The target is the tail terminator of Corynebacterium lizhenjunii, possibly a single domain of it.

Target sequence: MITAIEIVQAGLDGLVHVPVTHHVPRVRPERFVRVDQGPPREITPVADQALVIIQVYAPDDAAGEEWAIETSGLIHGALAHRWFEMGERVFGWEVSQGPHPFPDPDVPDCVRWQLSGTLLFSPTSAG

The binder is a nanobody, numbered sequentially along its chain, not by an antibody scheme.

Starting sequence: DVQLQASGGGSVQAGGSLRLSCVASQNVSSFTLLGWYRQVPGSQRERVALIMKKLTAAAGSVEGRFTISRDNAKNSIYLQMNNLKPEDSAVYYCRADSGEEYWGQGTQVTVSS

Predicted starting complex, target first:
Amino acid sequence: MITAIEIVQAGLDGLVHVPVTHHVPRVRPERFVRVDQGPPREITPVADQALVIIQVYAPDDAAGEEWAIETSGLIHGALAHRWFEMGERVFGWEVSQGPHPFPDPDVPDCVRWQLSGTLLFSPTSAG
Amino acid sequence: DVQLQASGGGSVQAGGSLRLSCVASQNVSSFTLLGWYRQVPGSQRERVALIMKKLTAAAGSVEGRFTISRDNAKNSIYLQMNNLKPEDSAVYYCRADSGEEYWGQGTQVTVSS
Repeated sequence: MITAIEIVQAGLDGLVHVPVTHHVPRVRPERFVRVDQGPPREITPVADQALVIIQVYAPDDAAGEEWAIETSGLIHGALAHRWFEMGERVFGWEVSQGPHPFPDPDVPDCVRWQLSGTLLFSPTSAG
Repeated sequence: DVQLQASGGGSVQAGGSLRLSCVASQNVSSFTLLGWYRQVPGSQRERVALIMKKLTAAAGSVEGRFTISRDNAKNSIYLQMNNLKPEDSAVYYCRADSGEEYWGQGTQVTVSS
């Protein structure tokens, strides 16, 4: 069984040049991307649907915010327009929220930009 | 058990067109995922186009040139290929899936300069 998080992490690996994690790391990089998901739902015998939340973290300064805006825009564009190229397990992406600032109260020295969408995907490793 | 019979391949000059067909031994409307894939020897099979319910999509490398469709009355899946290029040369495979995966035997497409 493959999760929406794992599929998106794999799809972003060649797109961004910073760590792509599910959790905020204990030893934080200056810049990283976090991927989270809501509960999956089977919509066909071959496809699940899940909300995916993507958060881009950078230092709380002008350069960090510019990078976070650009990186979240890059991820958004790839998912909105090039999801077909993210892997054979991906059957679609529907934008929920485009990139927007969304501070993390637990990480006050970072800016955070968030985007979200619904991933349509194959959860099985066979086939 | 489902069988898929692929046909319509052949040799064509660059800029030409071909229409691939895939006839299923069962009603194609019973499958939720239909697709066309291609493979060049020594490379991985790549997804070219898909139908998922009413959604259709195609690879960026063939965008605007290839169209996947189905005809439920004829139990058939099609790939209309226009403005063919030499890099489109490959064996093309159809796929049908509704929890169990079925593949056609392949049909060769050769595009010459």

The site spans the target's strand and loop residues around Thr44, Val46 and Phe91, and helical Trp83, Phe84 and Glu85. All structures and binding effects here are computed predictions, not experimental findings. Each mutant is built on and compared with the template, the best design so far. Replaced residues are the binder's, and the residues they touch are the target's.

## Mutant 1

L33S, L55M, R95N and S98D come together. Leu33 in CDR1 rests on target Phe91, Leu55 grazes Trp83 and Phe91, Ser98 grazes Pro45 and Val46, and Arg95 has no steady partner. Afterward, the binder shows a large predicted loss in affinity. No reliable pose emerges. Added polarity beside hydrophobic residues may contribute.

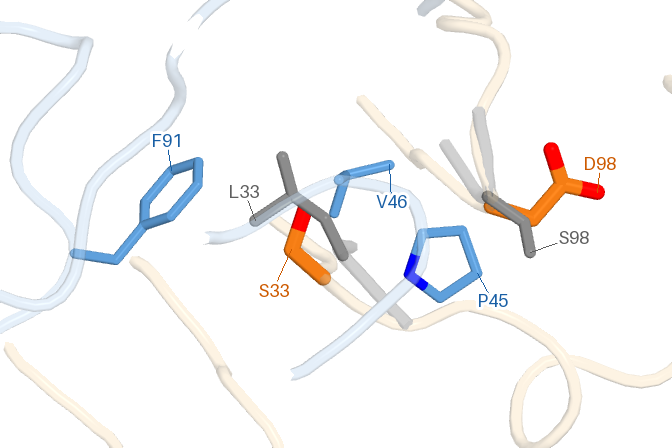
L33S and S98D near Pro45, Val46 and Phe91, with old side chains gray, new ones orange and target residues blue. Dashes in these pictures mark polar contacts in a single prediction; the text counts only contacts that most of the models share.

## Mutant 2

T32W, A58F and D97L replace residues touching target Thr44, Phe84 (lightly) and Val46, respectively. This binder is predicted to underperform the template badly. Its placement is uncertain, and two new aromatic rings may be too bulky.

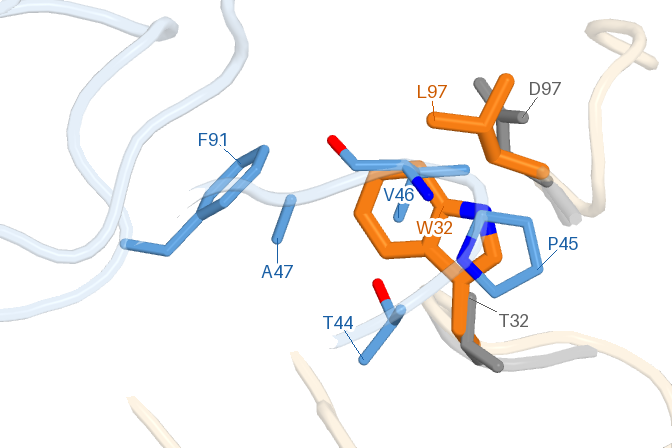
T32W and D97L near Thr44, Val46 and Phe91, overlaid on the template's pose.

## Mutant 3

D97S, S98K, G99Y and E101T rewrite CDR3. Asp97 lies against target Val46, Ser98 and Gly99 skim Pro45 and Val46, and Glu101 makes no lasting contact. The binder now engages far less readily in the model. Without a dependable pose, the cause stays open.

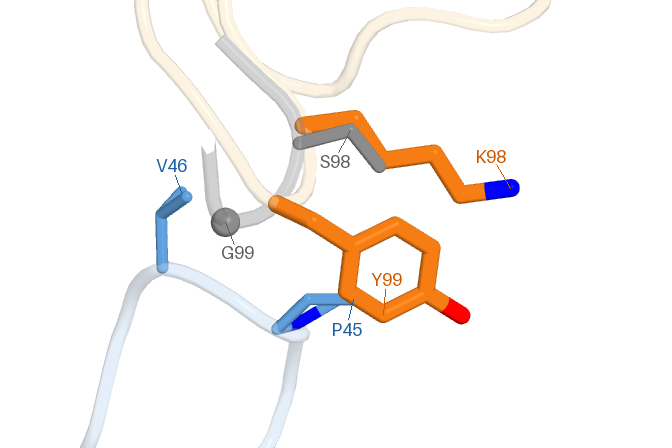
S98K and G99Y beside Pro45 and Val46.

## Mutant 4

L50V, M52F and A57G alter CDR2, alongside S98I. Leu50 touches target Phe84, Met52 touches Val46 and Phe91, Ala57 touches Trp83 and Phe84, and Ser98 skims Pro45 and Val46. Predicted affinity rises, and this becomes the template.

Phe52 reaches Ile43, Ala47, Phe91 and Leu120, while Val50 meets both Trp83 and Phe84. Gly57 and Ile98 make only faint contact. A ring plausibly fills the hydrophobic patch better than methionine, though the four replacements share the credit.

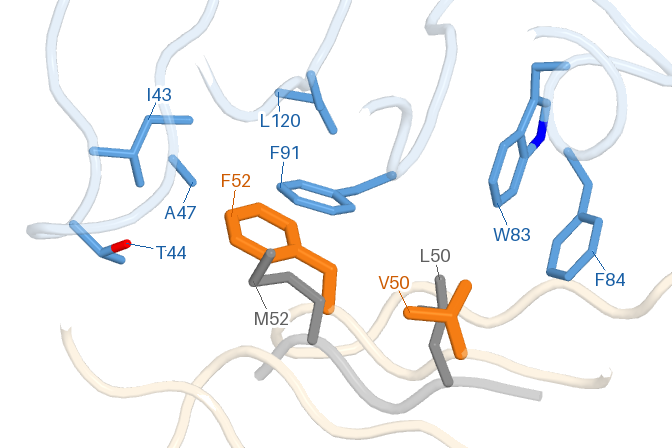
M52F and L50V among Ile43, Ala47, Trp83, Phe84, Phe91 and Leu120.

## Mutant 5

F52L, T56I and G99V change the ring in that patch and two residues that brush target Trp83 (Thr56) and Pro45 and Val46 (Gly99). Under these replacements, predicted binding is worse. Leu52 keeps only Ala47 and Phe91, and Val50 loses Trp83. New contacts from Val99 to Pro45 and Lys53 to Thr44 apparently cannot offset the thinner packing.

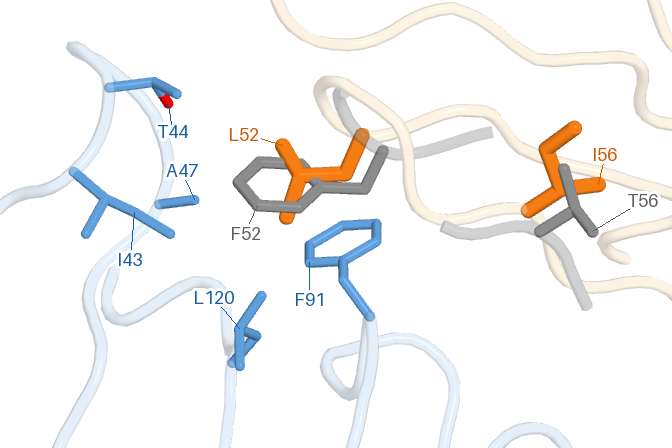
F52L and T56I, with Ile43, Ala47, Phe91 and Leu120.

## Mutant 6

D97I alone replaces the CDR3 aspartate against target Val46. After this replacement, modelled affinity falls. Ile97 still touches Val46 and Leu55 gains Gly92, so the contacts do not explain the loss.

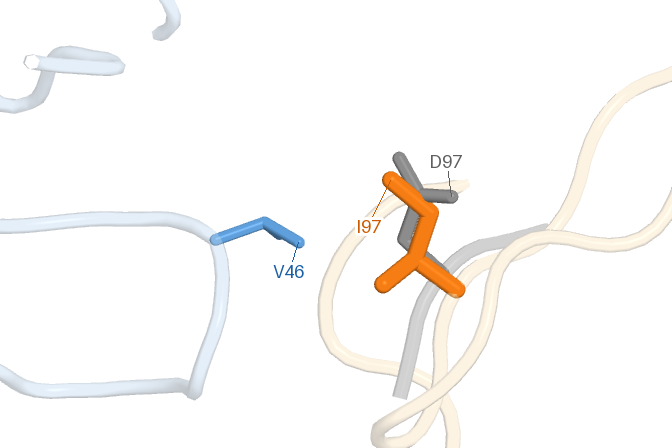
D97I beside Val46, with the template overlaid on the new pose.

## Mutant 7

F52N puts a small amide where the ring meets target Ile43, Ala47, Phe91 and Leu120. The binder is predicted to fall far short of the template.

Asn52 hydrogen-bonds to the Phe91 backbone and touches Leu120. Lys54 gains a salt bridge to Glu94 and Leu55 meets Gly92, while Ala59 loses Phe84. This single replacement suggests that new polar bonds cannot substitute for covering the hydrophobic patch.

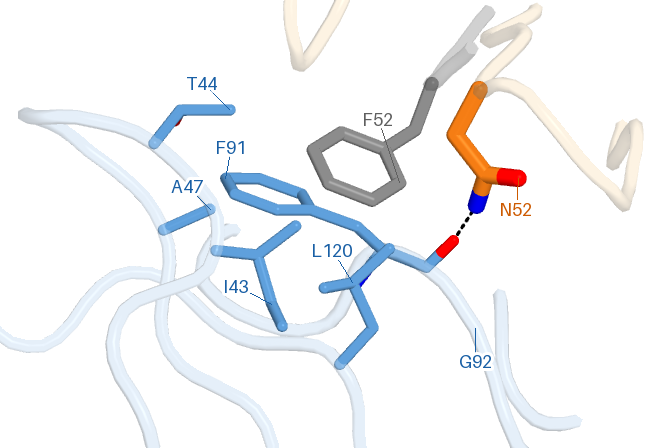
F52N near Ile43, Ala47, Phe91, Gly92 and Leu120.

## Mutant 8

L33I, F52W and G57S change Leu33, against target Val46 and Phe91; Phe52, in its patch; and Gly57, skimming Trp83 and Phe84. The model has this binder engaging far less readily. It finds no trustworthy pose. Tryptophan may overfill the patch, but is not tested alone.

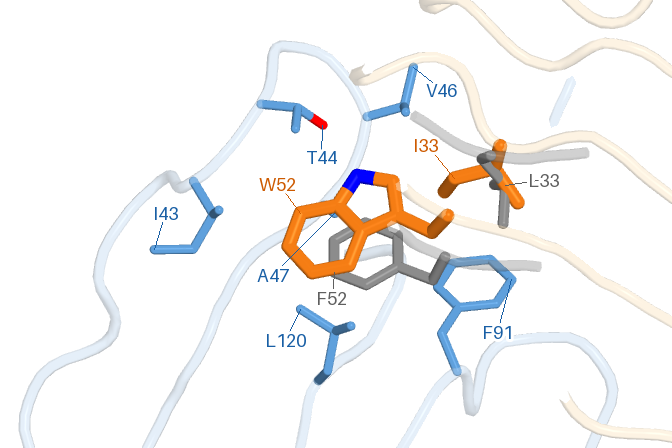
F52W and L33I among Ile43, Val46, Ala47, Phe91 and Leu120.

## Mutant 9

A58H enlarges a CDR2 residue that grazes target Phe84 and Glu85. Predicted affinity is about level, and the template stays. His58 only brushes Phe84, suggesting a peripheral position with room to spare.

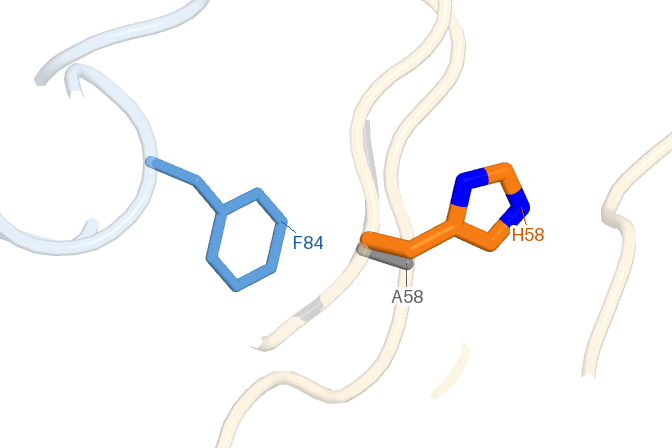
A58H beside Phe84.

## Mutant 10

K53R exchanges positive side chains in CDR2, where Lys53 lightly touches target Ile43. Under K53R, predicted binding is better, making this the template. Arginine offers more hydrogen-bond donors, but here it too only skims Ile43, leaving the gain unexplained.

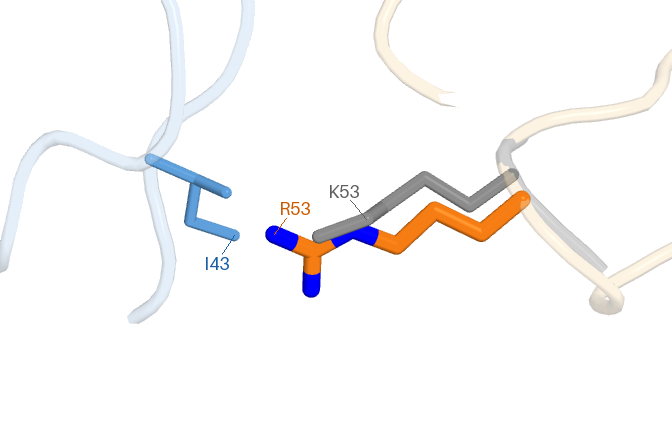
K53R beside Ile43.

## Mutant 11

T56S, D97I and G99S replace Thr56, grazing target Trp83, and Asp97 and Gly99, which touch Val46 firmly and faintly, respectively. After these replacements, computed affinity drops sharply.

Ile97 keeps Val46 and both serines remain marginal. Val50 loses Phe91, while Phe52 gains Leu120 and Arg47 gains a backbone hydrogen bond with Glu88. These shifts explain little, but D97I is already unfavorable alone.

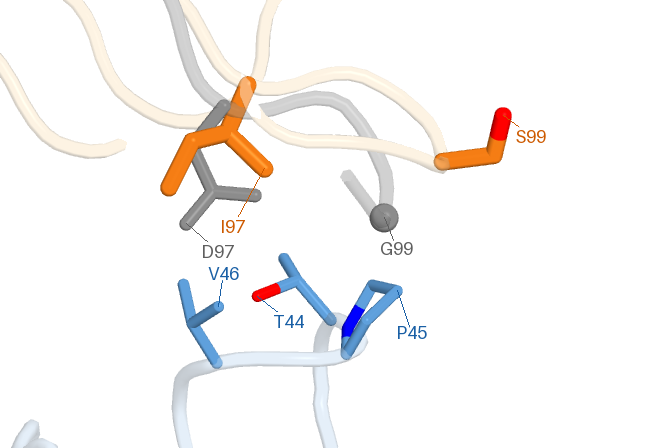
D97I and G99S near Thr44, Pro45 and Val46, with the template overlaid on the new pose.

## Mutant 12

F31V and L33P alter CDR1, alongside G99S. Phe31 rests on target Thr44, Leu33 on Phe91, and Gly99 skims Val46. This binder is predicted to outbind the template, and takes its place.

Val31 touches both Ile43 and Thr44, Pro33 retains Phe91, and Ser99 stays marginal. Arg53 now hydrogen-bonds to Gln49, Phe52 gains Leu120 and Leu55 gains Glu94, while Val50 loses Phe91 and Asp97 loses Val46. A more compact, stiffer CDR1 may seat CDR2 better, though no replacement is isolated.

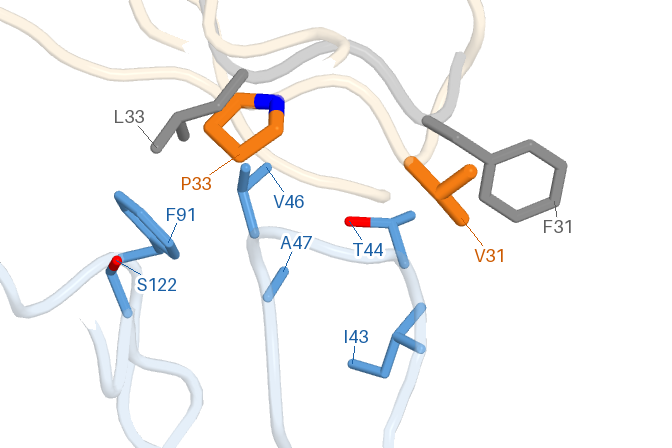
L33P and F31V near Ile43, Thr44, Val46 and Phe91.

## Mutant 13

F52I, A59N, R95F and E101L come together. Phe52 fills its patch, Ala59 touches target Phe84, Arg95 grazes Glu88 and Ala126, and Glu101 grazes Ala126 and Gly127. The binder now attaches much less readily in the model.

Ile52 retains only Phe91 and Leu120, and Asn59 loosens from Phe84. Phe95 and Leu101 find little to touch, though Asp97 regains Val46. Reduced packing at both hydrophobic patches is a likely cause.

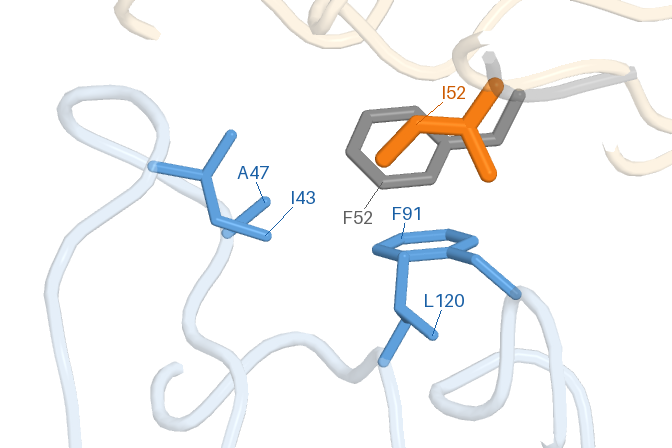
F52I among Ile43, Ala47, Phe91 and Leu120.

## Mutant 14

F52M, T56I, G57M and E101N change the patch-filling ring and three light contacts: Thr56 with target Trp83, Gly57 with Trp83 and Phe84, and Glu101 with Ala126 and Gly127. Predicted affinity falls steeply. No pose is convincing. Losing the ring while crowding the helix could be responsible.

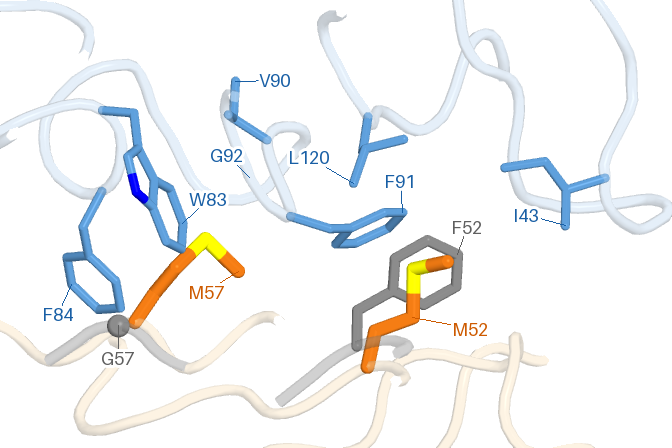
F52M and G57M near Ile43, Trp83, Phe84, Phe91 and Leu120, overlaid on the template's pose.

## Mutant 15

V31N, V50W, L55R and S99W span all three loops. Val31 touches target Ile43 and Thr44, Val50 touches Trp83 and Phe84, Leu55 touches Gly92 and Glu94, and Ser99 skims Val46. Under these replacements, predicted binding is much worse.

Asn31 loosens its hold, and Trp50 trades Trp83 for Phe91. Arg55 forms a salt bridge with Glu94 but loses Gly92, while Trp99 meets Pro45 and Asp97 regains Val46. The added contacts probably fail to repay the disturbed close fit.

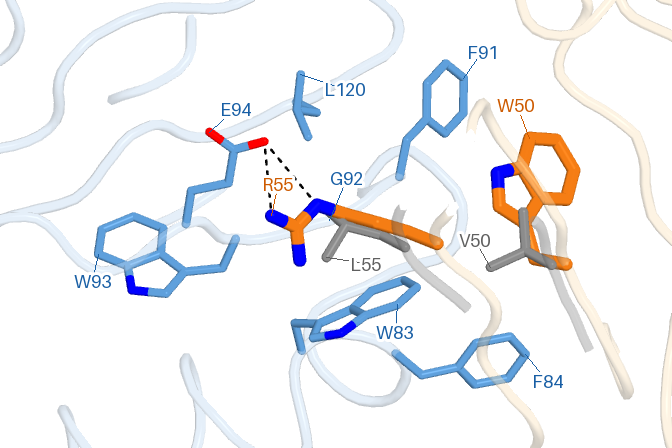
L55R and V50W near Trp83, Phe84, Phe91, Gly92 and Glu94.

## Mutant 16

V50K, F52L, A59T and E100R come together. Val50 touches target Trp83 and Phe84, Phe52 fills its patch, Ala59 touches Phe84, and Glu100 grazes Val46. Afterward, the binder shows a predicted loss in affinity.

Lys50 leaves Trp83 and hydrogen-bonds to the backbone of Gly87, Glu88 and Val90, while Arg47 loses its Val90 bond and leans on Gly87. Leu52 keeps only Phe91 and Leu120, and Thr59 and Arg100 change little. The lysine may merely compete with Arg47 while hydrophobic coverage shrinks.

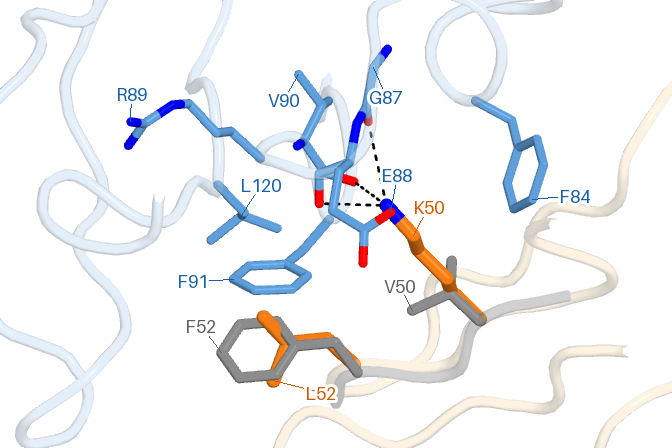
V50K and F52L near Phe84, Gly87, Glu88, Val90, Phe91 and Leu120.

## What the target wants

The best design is mutant 12, carrying F31V, L33P, L50V, M52F, K53R, A57G, S98I and G99S. It is predicted to bind far better than the start, with a confidently modelled interface.

Final sequence: DVQLQASGGGSVQAGGSLRLSCVASQNVSSVTPLGWYRQVPGSQRERVAVIFRKLTGAAGSVEGRFTISRDNAKNSIYLQMNNLKPEDSAVYYCRADISEEYWGQGTQVTVSS

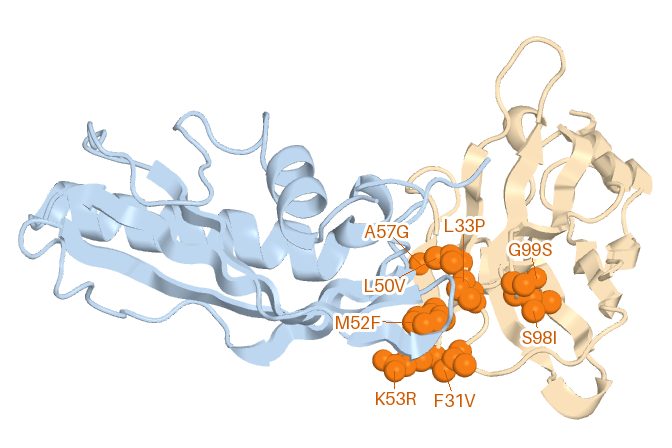
The final complex, with the target pale blue, the binder pale orange and side chains differing from the start as orange spheres.

The predictions favor phenylalanine at binder position 52, covering target Ile43, Ala47, Phe91 and Leu120. Compact nonpolar residues surround it: Val31 on Ile43 and Thr44, Pro33 on Phe91, Val50 on Trp83 and Phe84, and Ala59 on Phe84. Leu55 lies along Gly92 and Glu94.

The binder's framework supplies polar anchors, neither tested by replacement: Arg47 bonds to the backbone of target Phe84, Gly87, Glu88 and Val90, and the Gly60 backbone bonds to Glu85. Arginine is favored over lysine at binder position 53, where it finally reaches target Gln49.

The predictions argue against isoleucine at 97 and against trading the ring at 52 for polar bonds. Aliphatic residues at 52 and new tryptophans also fare poorly, though only in combination with other replacements.